Biochemist: The target is a bacterial NIPSNAP family protein: MTHLLRKTLLGCGILSLILSFQTSQANAEEKATRFFEIRTYTTHPGKLDALHARFRDHTNRIFKKHGMQLVGYWTPTDEALKNNTLVYILAYKDQAARKKAWDAFRNDPDWKKAFQASREDGPIVKKVDSKFLTPTDYSPIK

The starting antibody Fv, numbered sequentially along each chain, is: VH: QVQLVQSGAEVKKPGASVKVSCKASGYTFTSFPINWVRQAPGQGLEWMGEISPDFIDTYYDEKFQGRVTMTRDTSISTAYMELSRLRSDDTAVYYCARDDDSPLSDAYYWGQGTTVTVSS VL: DIQMTQSPSFLSASVGDRVTITCRASQSVSNYLAWYQQKPEKAPKRLIYKASSLDSGVPSRFSGSGSGTEFTLTISSLQPEDFATYYCQQYGKFPWTFGQGTKLEIK

Structure prediction before any mutation:
């Protein structure tokens, strides 16, 4: 029994397993980043409170039902914008998941009912701006 | 620069339908509603309805409810207004418009108009 | 629906005149009122939005004032190119509605 040959074969096998494990570990430690969307709604005159109510009472629950991840919701501080503007950020696994989530959301009967009820006095949202975002390597939210 | 370019003039018989197109350029088409306004000869402006950017939603003036359909094709940045069961008092110029009073945009935009004549 | 009533329906004036057109809403529209100018066979051109804000490229002789239910368009010194039909439009509450128009003619 050649102790040196067994050590060499075992060493090569262990080193291969360690390198494979370290490569696999490094790949696993590369954090998956999410796909983000920043959305800006401008409302018609006097409709911001109705928009907030629709989000609070219906939209957010139905977003979560369809896999949208809620990152945050803000109003601008600018006097020209604060009474008619909502800014919010959603996250998704990737762009394909975003497409699926929105398609499912738009066809959800609970959403359709809430949407129609919210606009009995006419449309709420005048303008929609949307931008897709990927995190930078220094972002605390990924 | 923003442009709204409409389809050409149409002559129709009573009972027919007309579909007017409005091709947008120079802005993010899906960010804004498109409004449709008409004007009969020698008359004032009459709002017909809008197609909202929010969930492809429409809102029509009550007098057109049941006869008007507003749609859009975002792949070619084009809005459509279809008016069915035409009658002689539907003779008008039909405009598409995107109005904006946001402090971030100082401009409004109207199409050139489409003359629709309904006659026997 | 919010009814918009313009006064006068017709106005004859001379170049250099100061003219005033009023618009009354049947209920408050806050400051969500626009003024349009329309020349024959042309699309309307917006002059004023939010009751008093001048659109880009509109001459400073045009001004708007008012809020709530009563609004005024003023042309301080009438020019030859100002002979047109003027419409107010409210956009504070759906459905949007226009005034019946004021035709401004050469005297």
């Amino acid at each position: 029994m050649t102790h040196l040959l067994r050590k060499t074969l075992l060493g090569c096998g262990i080193l291969s397993l360690i390198l494979s494990f370290q490569t696999s570990q490094a790949n696993a430690e590369e954090k998956a980043t999410r796909f983000f969307e920043i959305r800006t709604y401008t409302t018609h005159p006097g409709k911001l409170d109705a928009l907030h109510a629709r989000f609070r009472d219906h939209t957010n629950r139905i977003f979560k039902k369809h896999g949208m991840q809620l990152v945050g919701y803000w109003t601008p501080t600018d006097e020209a914008l604060k009474n008619n503007t909502l800014v919010y950020i959603l996250a998704y696994k990737d762009q394909a998941a975003r497409k699926k989530a929105w398609d499912a959301f738009r066809n959800d009967p609970d959403w359709k009912k809430a949407f129609q009820a919210s606009r009995e006095d006419g449309p709420i949202v005048k303008k929609v701006d949307s931008k897709f975002l990927t995190p930078t390597d220094y972002s605390p939210i990924k | 620069q923003v442009q709204l370019v409409q389809s050409g003039a149409e002559v129709k018989k009573p009972g027919a339908s007309v579909k007017v197109s409005c091709k947008a350029s120079g802005y993010t088409f899906t960010s804004f509603p498109i409004n449709w306004v008409r004007q009969a000869p020698g008359q004032g402006l009459e709002w017909m309805g809008e197609i909202s950017p929010d969930f492809i939603d429409t809102y029509y003036d009550e007098k057109f409810q049941g006869r008007v359909t507003m749609t859009r094709d975002t792949s070619i940045s084009t809005a459509y207004m279809e008016l069915s069961r035409l009658r002689s008092d539907d003779t008008a110029v039909y405009y598409c418009a995107r109005d904006d009073d946001s402090p971030l945009s100082d401009a409004y935009y109207w199409g050139q108009g489409t003359t629709v004549t309904v006659s026997s | 629906d919010i009814q918009m009533t313009q006064s006068p329906s017709f106005l004859s004036a001379s170049v250099g005149d100061r003219v005033t057109i009023t618009c009354r809403a049947s209920q408050s529209v806050s400051n969500y009122l626009a003024w349009y100018q329309q020349k024959p066979e042309k699309a309307p051109k917006r002059l004023i939005y939010k009751a008093s804000s001048l659109d880009s490229g509109v001459p400073s002789r045009f001004s708007g004032s008012g809020s709530g239910t009563e609004f005024t368009l003023t042309i301080s010194s009438l020019q030859p190119e100002d002979f047109a039909t003027y419409y107010c439009q409210q956009y504070g509450k759906f459905p949007w509605t226009f005034g019946q128009g004021t035709k401004l003619e050469i005297k």

Structural biologist: Every structure here is predicted, and every binding outcome is computed from those structures rather than measured.

Biochemist: What does the heavy-chain edit H:Phe55His do?

Structural biologist: Predicted affinity is essentially unchanged, so the parent sequence stays. In CDR-H2, H:Phe55 lies against the target's Trp102, Phe105, Arg106, Trp111 and Phe115. The smaller, more polar histidine loses Trp102 and Arg106. New contacts may compensate: H:Ser52 hydrogen-bonds to the target's Val125 backbone, and H:Asp54 meets Phe115.

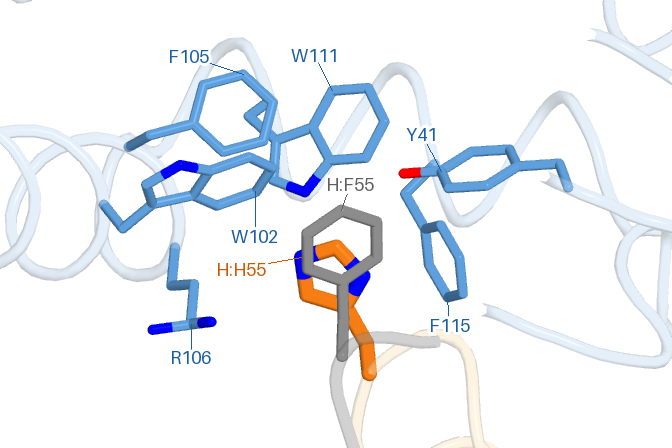
H:Phe55His, with the old side chain gray, the new one orange and target residues, including Trp102, Phe105 and Phe115, blue. Each close-up shows one of several predicted models, with close polar atoms joined by dashes; the text counts only contacts that most of the models share.

Biochemist: And L:Gly92Pro + L:Phe94Ile, in the light chain?

Structural biologist: That pair is expected to hurt. In CDR-L3, L:Gly92 grazes the target's Pro45, while L:Phe94 rests against its loop residues His44, Gly122 and Pro123. The variant cannot be placed reliably, and either a stiffer backbone or the missing ring could be responsible.

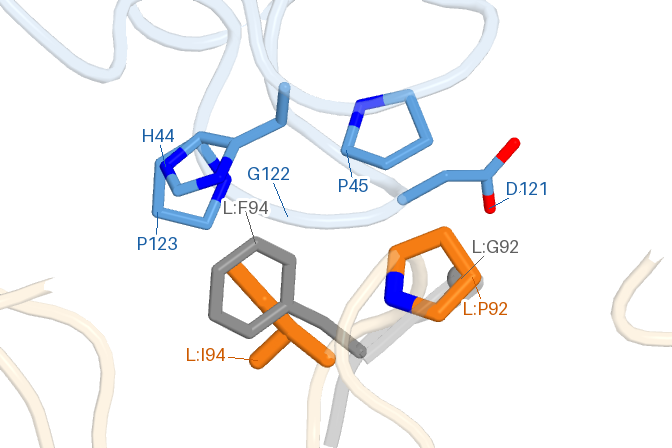
L:Gly92Pro + L:Phe94Ile, laid onto the parent's pose, with target His44, Pro45 and Pro123.

Biochemist: What about L:Phe94Tyr?

Structural biologist: It is predicted to bind more weakly. Tyrosine adds only a hydroxyl to the ring facing target His44 and Pro123. That spot may disfavor a polar group, but there is no dependable structure to check.

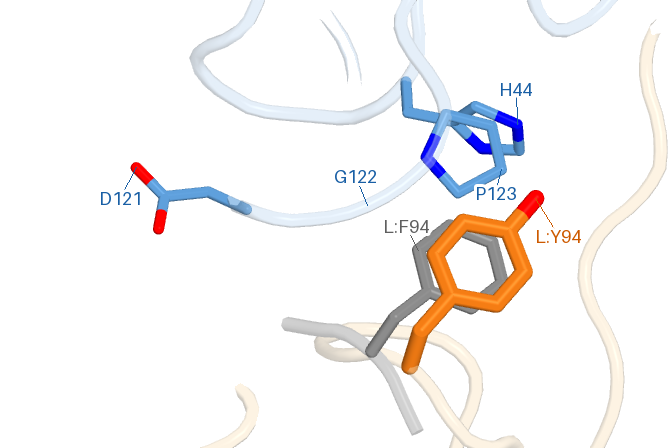
L:Phe94Tyr beside target His44, Gly122 and Pro123.

Biochemist: How does H:Phe32Tyr + H:Asp100Tyr fare?

Structural biologist: Predicted affinity decreases. H:Phe32 in CDR-H1 leans on target Lys127, and H:Asp100 in CDR-H3 skims Lys126 and Lys127. Removing a negative charge near lysines may be costly, though the new contacts are uncertain and this round cannot separate the edits.

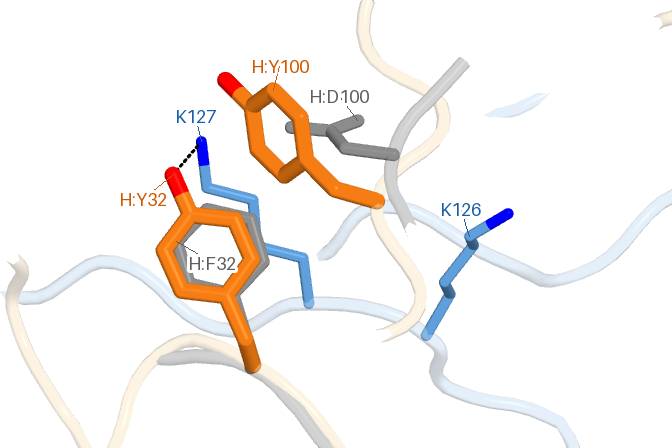
H:Phe32Tyr + H:Asp100Tyr with target Lys126 and Lys127.

Biochemist: What happens with H:Asp57Val + H:Pro103Trp?

Structural biologist: By the model, it is less likely to bind. H:Asp57 in CDR-H2 touches target Phe115 and forms a salt bridge with Arg119, which valine cannot do. H:Pro103 in CDR-H3 brushes target Ala80 and Leu81, where tryptophan might be too bulky. With no settled pose, both explanations remain open.

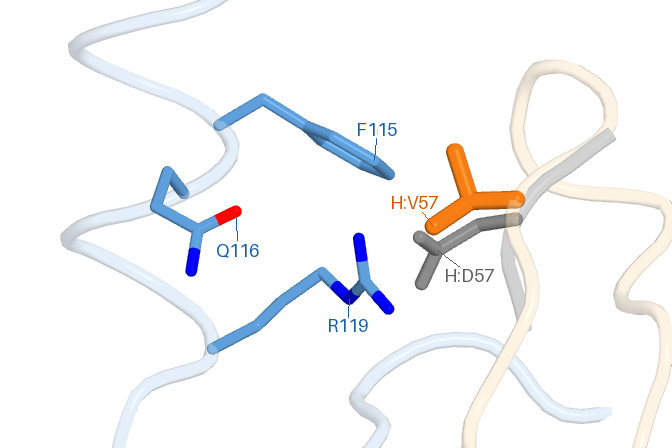
H:Asp57Val near target Phe115, Gln116 and Arg119.

Biochemist: And H:Tyr59Asp?

Structural biologist: Weaker binding is predicted. This CDR-H2 tyrosine covers target Gly122 and Pro123, and aromatic rings stack well against proline. The variant's placement is unclear, but a short, charged aspartate probably cannot replace that surface.

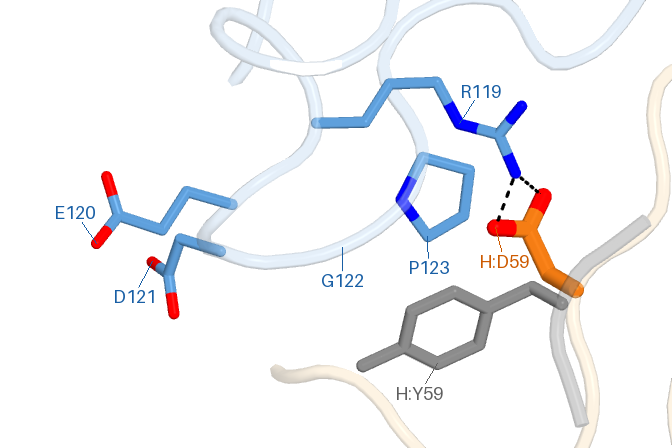
H:Tyr59Asp beside the target stretch from Arg119 to Pro123.

Biochemist: What comes of H:Thr58Trp + H:Asp101Glu?

Structural biologist: Together they lower predicted affinity. The backbone of H:Thr58 in CDR-H2 hydrogen-bonds to target Arg119, and H:Asp101 in CDR-H3 pairs with Lys126. Extra bulk or a longer acid could disturb these links, though no trustworthy complex emerges to show which.

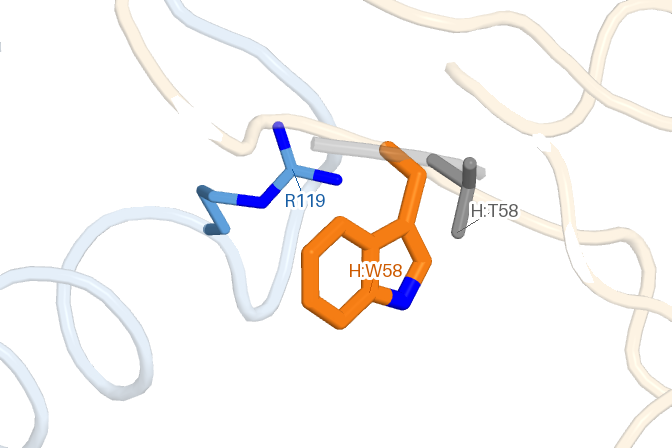
H:Thr58Trp with target Arg119.

Biochemist: How about H:Phe32Asp + H:Glu50Tyr?

Structural biologist: Predicted binding stays about level, and neither edit is kept. H:Asp32 still touches target Lys127 and adds a salt bridge. In CDR-H2, H:Tyr50 retains the glutamate's contact with Pro123 and hydrogen-bonds to His44. Other changes may offset these gains: H:Arg98 comes near the like-charged Lys127, H:Ser31 loses a hydrogen bond to the target's Val128 backbone, and L:Phe94 leaves Gly122.

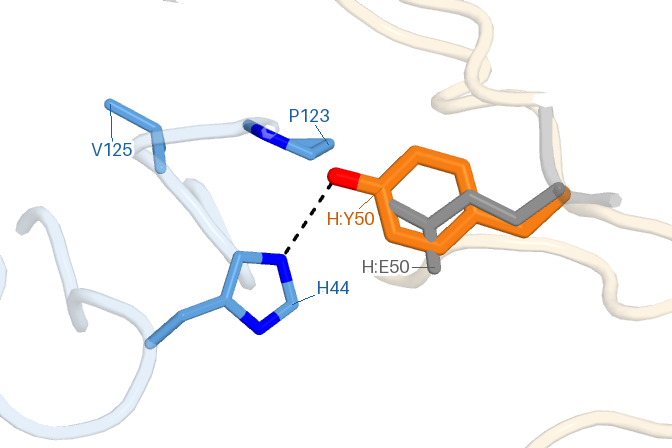
H:Glu50Tyr among target His44, Pro123 and Val125.

Biochemist: What does H:Thr58Asp do?

Structural biologist: It is expected to hurt. An acid near target Arg119 sounds attractive, but the existing bond uses the threonine's backbone. The variant has no reliable pose, and the contacts leave this result unexplained.

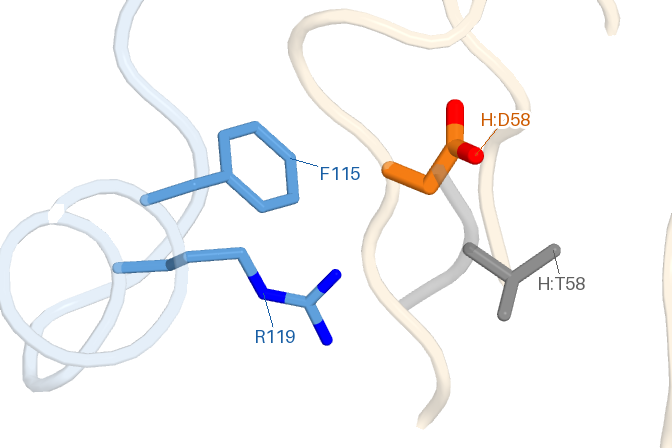
H:Thr58Asp near target Phe115 and Arg119.

Biochemist: And H:Pro33Ala?

Structural biologist: It is predicted to bind far more tightly and becomes the parent sequence. Proline at this CDR-H1 position hardly reaches target Lys126 and has no backbone NH to donate. Alanine sits against Lys126 and makes a backbone-to-backbone hydrogen bond with it, while H:Pro53 gains contact with Lys126 and Lys127. Freeing the NH probably lets the loop pair with the target's strand.

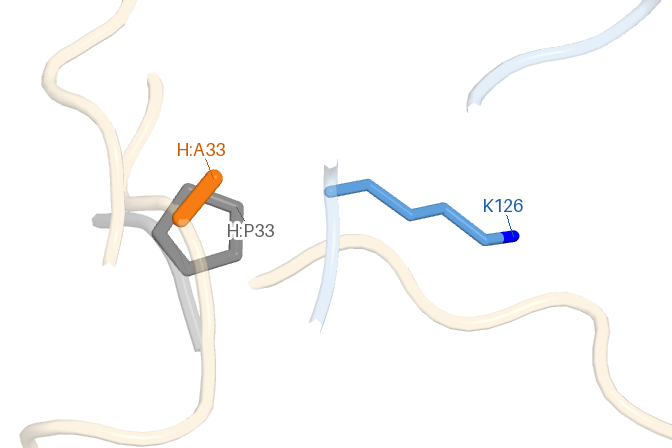
H:Pro33Ala beside target Lys126.

Biochemist: What about H:Phe32Gly + L:Phe94Tyr?

Structural biologist: Predicted affinity falls steeply. Glycine removes the ring lying along target Lys127, and tyrosine alters the one facing His44 and Pro123. The new arrangement is uncertain. L:Phe94Tyr is already unfavorable alone, so the glycine's share is unknown.

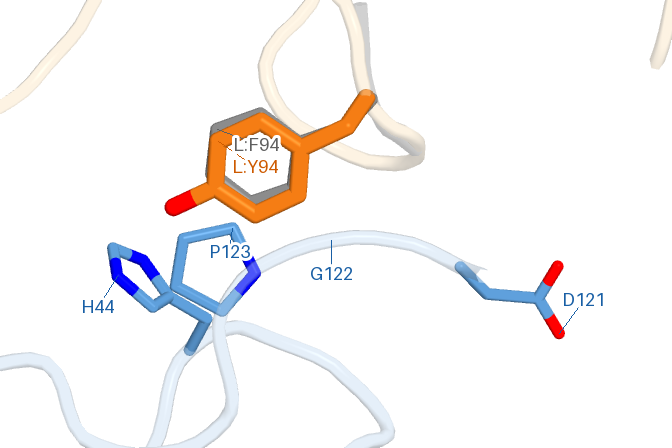
L:Phe94Tyr with target His44, Asp121, Gly122 and Pro123.

Biochemist: How does H:Ile56Gly fare?

Structural biologist: Predicted affinity increases, and the edit is carried forward. Neither residue keeps steady contact with the target, so the effect looks indirect, perhaps through glycine letting CDR-H2 bend differently. H:Ser52 gains a hydrogen bond to target Arg119, while H:Phe55 gives up Trp111 and Phe115.

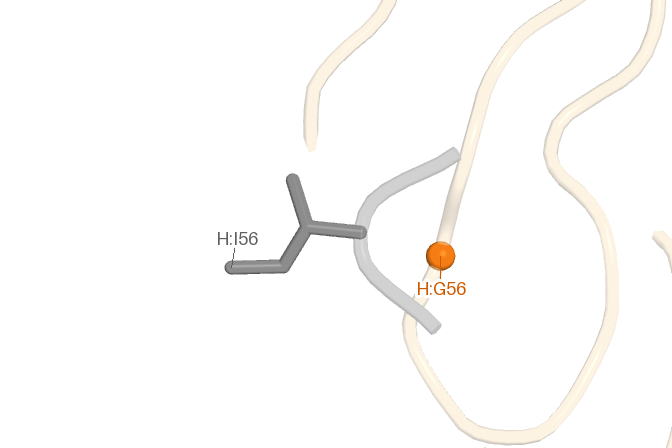
H:Ile56Gly, with no target residue close enough to draw.

Biochemist: And L:Phe94Tyr alone on this parent sequence?

Structural biologist: The model makes it far less likely to bind. Yet tyrosine keeps the contacts with target His44, Gly122 and Pro123 and adds a hydrogen bond to His44, so contacts do not explain the drop. Possibly stripping water from the hydroxyl costs more than the bond repays.

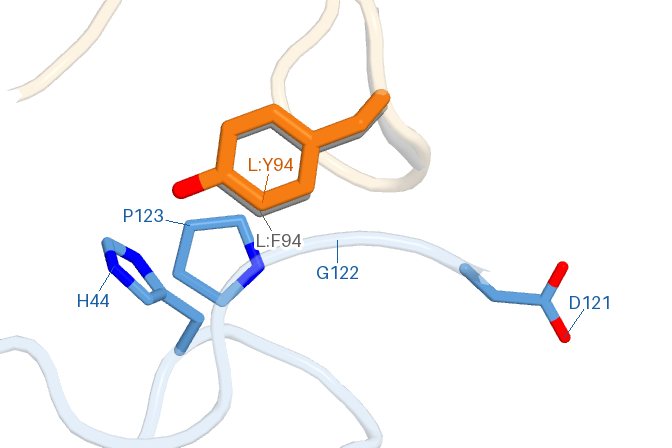
L:Phe94Tyr facing target His44, Gly122 and Pro123.

Biochemist: What happens with H:Phe32Tyr + H:Asp106Thr?

Structural biologist: The pair is expected to help, and both edits join the parent sequence. H:Tyr32 still lies along target Lys127 and now hydrogen-bonds to it. Position H:106 in CDR-H3 has no lasting target contact before or after, but its loop changes partners: H:Asp99 forms a salt bridge with Lys126, H:Asp101 switches from Lys126 to Lys127, and H:Leu104 reaches Pro45. Giving each lysine an acid may explain the gain, though neither edit can be credited alone.

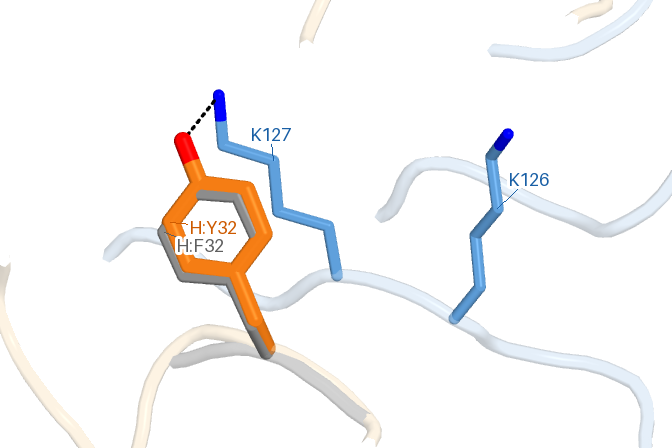
H:Phe32Tyr beside target Lys126 and Lys127.

Biochemist: How about H:Leu104Gly + L:Phe94Ala?

Structural biologist: This variant is predicted to bind more weakly. H:Leu104 in CDR-H3 rests against target Pro45 and Asn84, whereas glycine only grazes Asn84. L:Ala94 loses His44 and scarcely reaches Gly122 and Pro123, and H:Ala33 no longer nestles against Lys126. The lost surface apparently outweighs new contacts of H:Phe55 with target Phe105 and Trp111, and of H:Pro103 with Leu81.

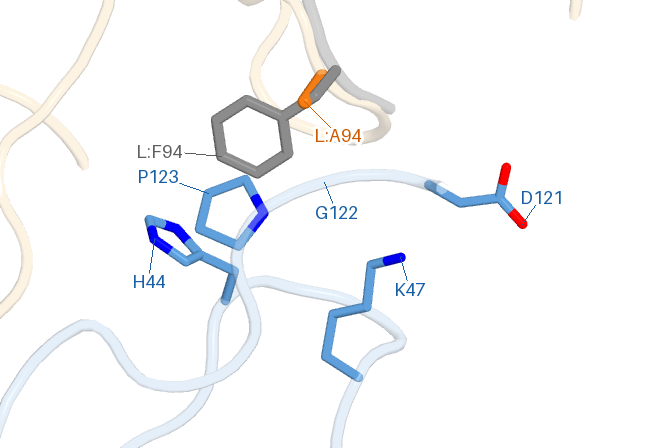
L:Phe94Ala near target His44, Lys47 and Pro123.

Biochemist: And H:Leu104Glu?

Structural biologist: Predicted affinity holds about steady, and the parent sequence stays. Glutamate loses target Pro45 and only brushes Asn84, so the leucine's contacts seem dispensable. That hints, without proof, that L:Phe94Ala matters more in the previous round.

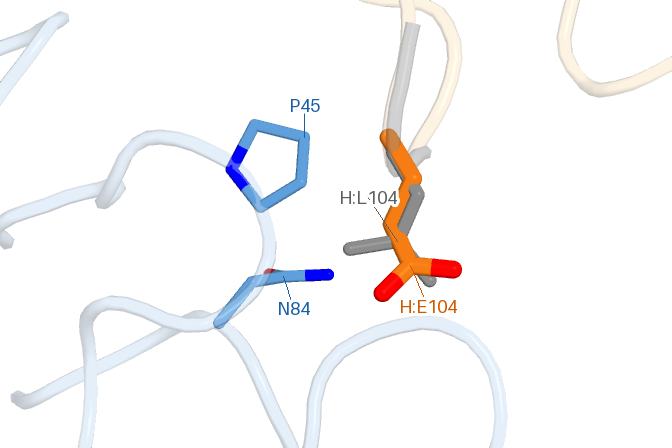
H:Leu104Glu with target Pro45 and Asn84.

Biochemist: Which design ranks highest overall?

Structural biologist: The one carrying H:Phe32Tyr + H:Pro33Ala + H:Ile56Gly + H:Asp106Thr. It is predicted to bind far more tightly than the start, and its interface is modelled with confidence.

Its sequence is: VH: QVQLVQSGAEVKKPGASVKVSCKASGYTFTSYAINWVRQAPGQGLEWMGEISPDFGDTYYDEKFQGRVTMTRDTSISTAYMELSRLRSDDTAVYYCARDDDSPLSTAYYWGQGTTVTVSS VL: DIQMTQSPSFLSASVGDRVTITCRASQSVSNYLAWYQQKPEKAPKRLIYKASSLDSGVPSRFSGSGSGTEFTLTISSLQPEDFATYYCQQYGKFPWTFGQGTKLEIK

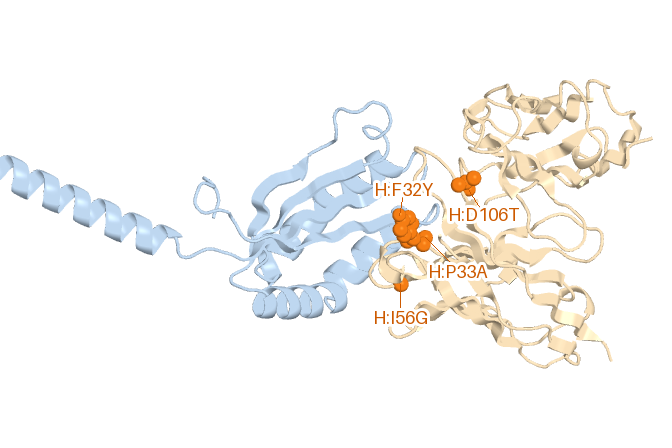
The whole final complex, with the target pale blue, the binder pale orange and side chains that differ from the start as orange spheres.

Biochemist: So what does this target want from a binder?

Structural biologist: The predictions favor backbone pairing with the target strand from Lys126 to Val128, through H:Ser31 and a residue with a free NH, such as alanine, at H:33. That strand's lysines suit acids at H:99 and H:101, with tyrosine at H:32 alongside. The target's Gly122 and Pro123 favor aromatic rings, namely H:Tyr59 and L:Phe94. Glycine is preferred at H:56 despite making no steady contact, while H:55 tolerates histidine and H:104 glutamate.

The predictions argue against proline at H:33, aspartate at H:58 or H:59, and replacing L:Phe94, even with tyrosine. They also caution that an added hydrogen bond or salt bridge need not mean higher predicted affinity.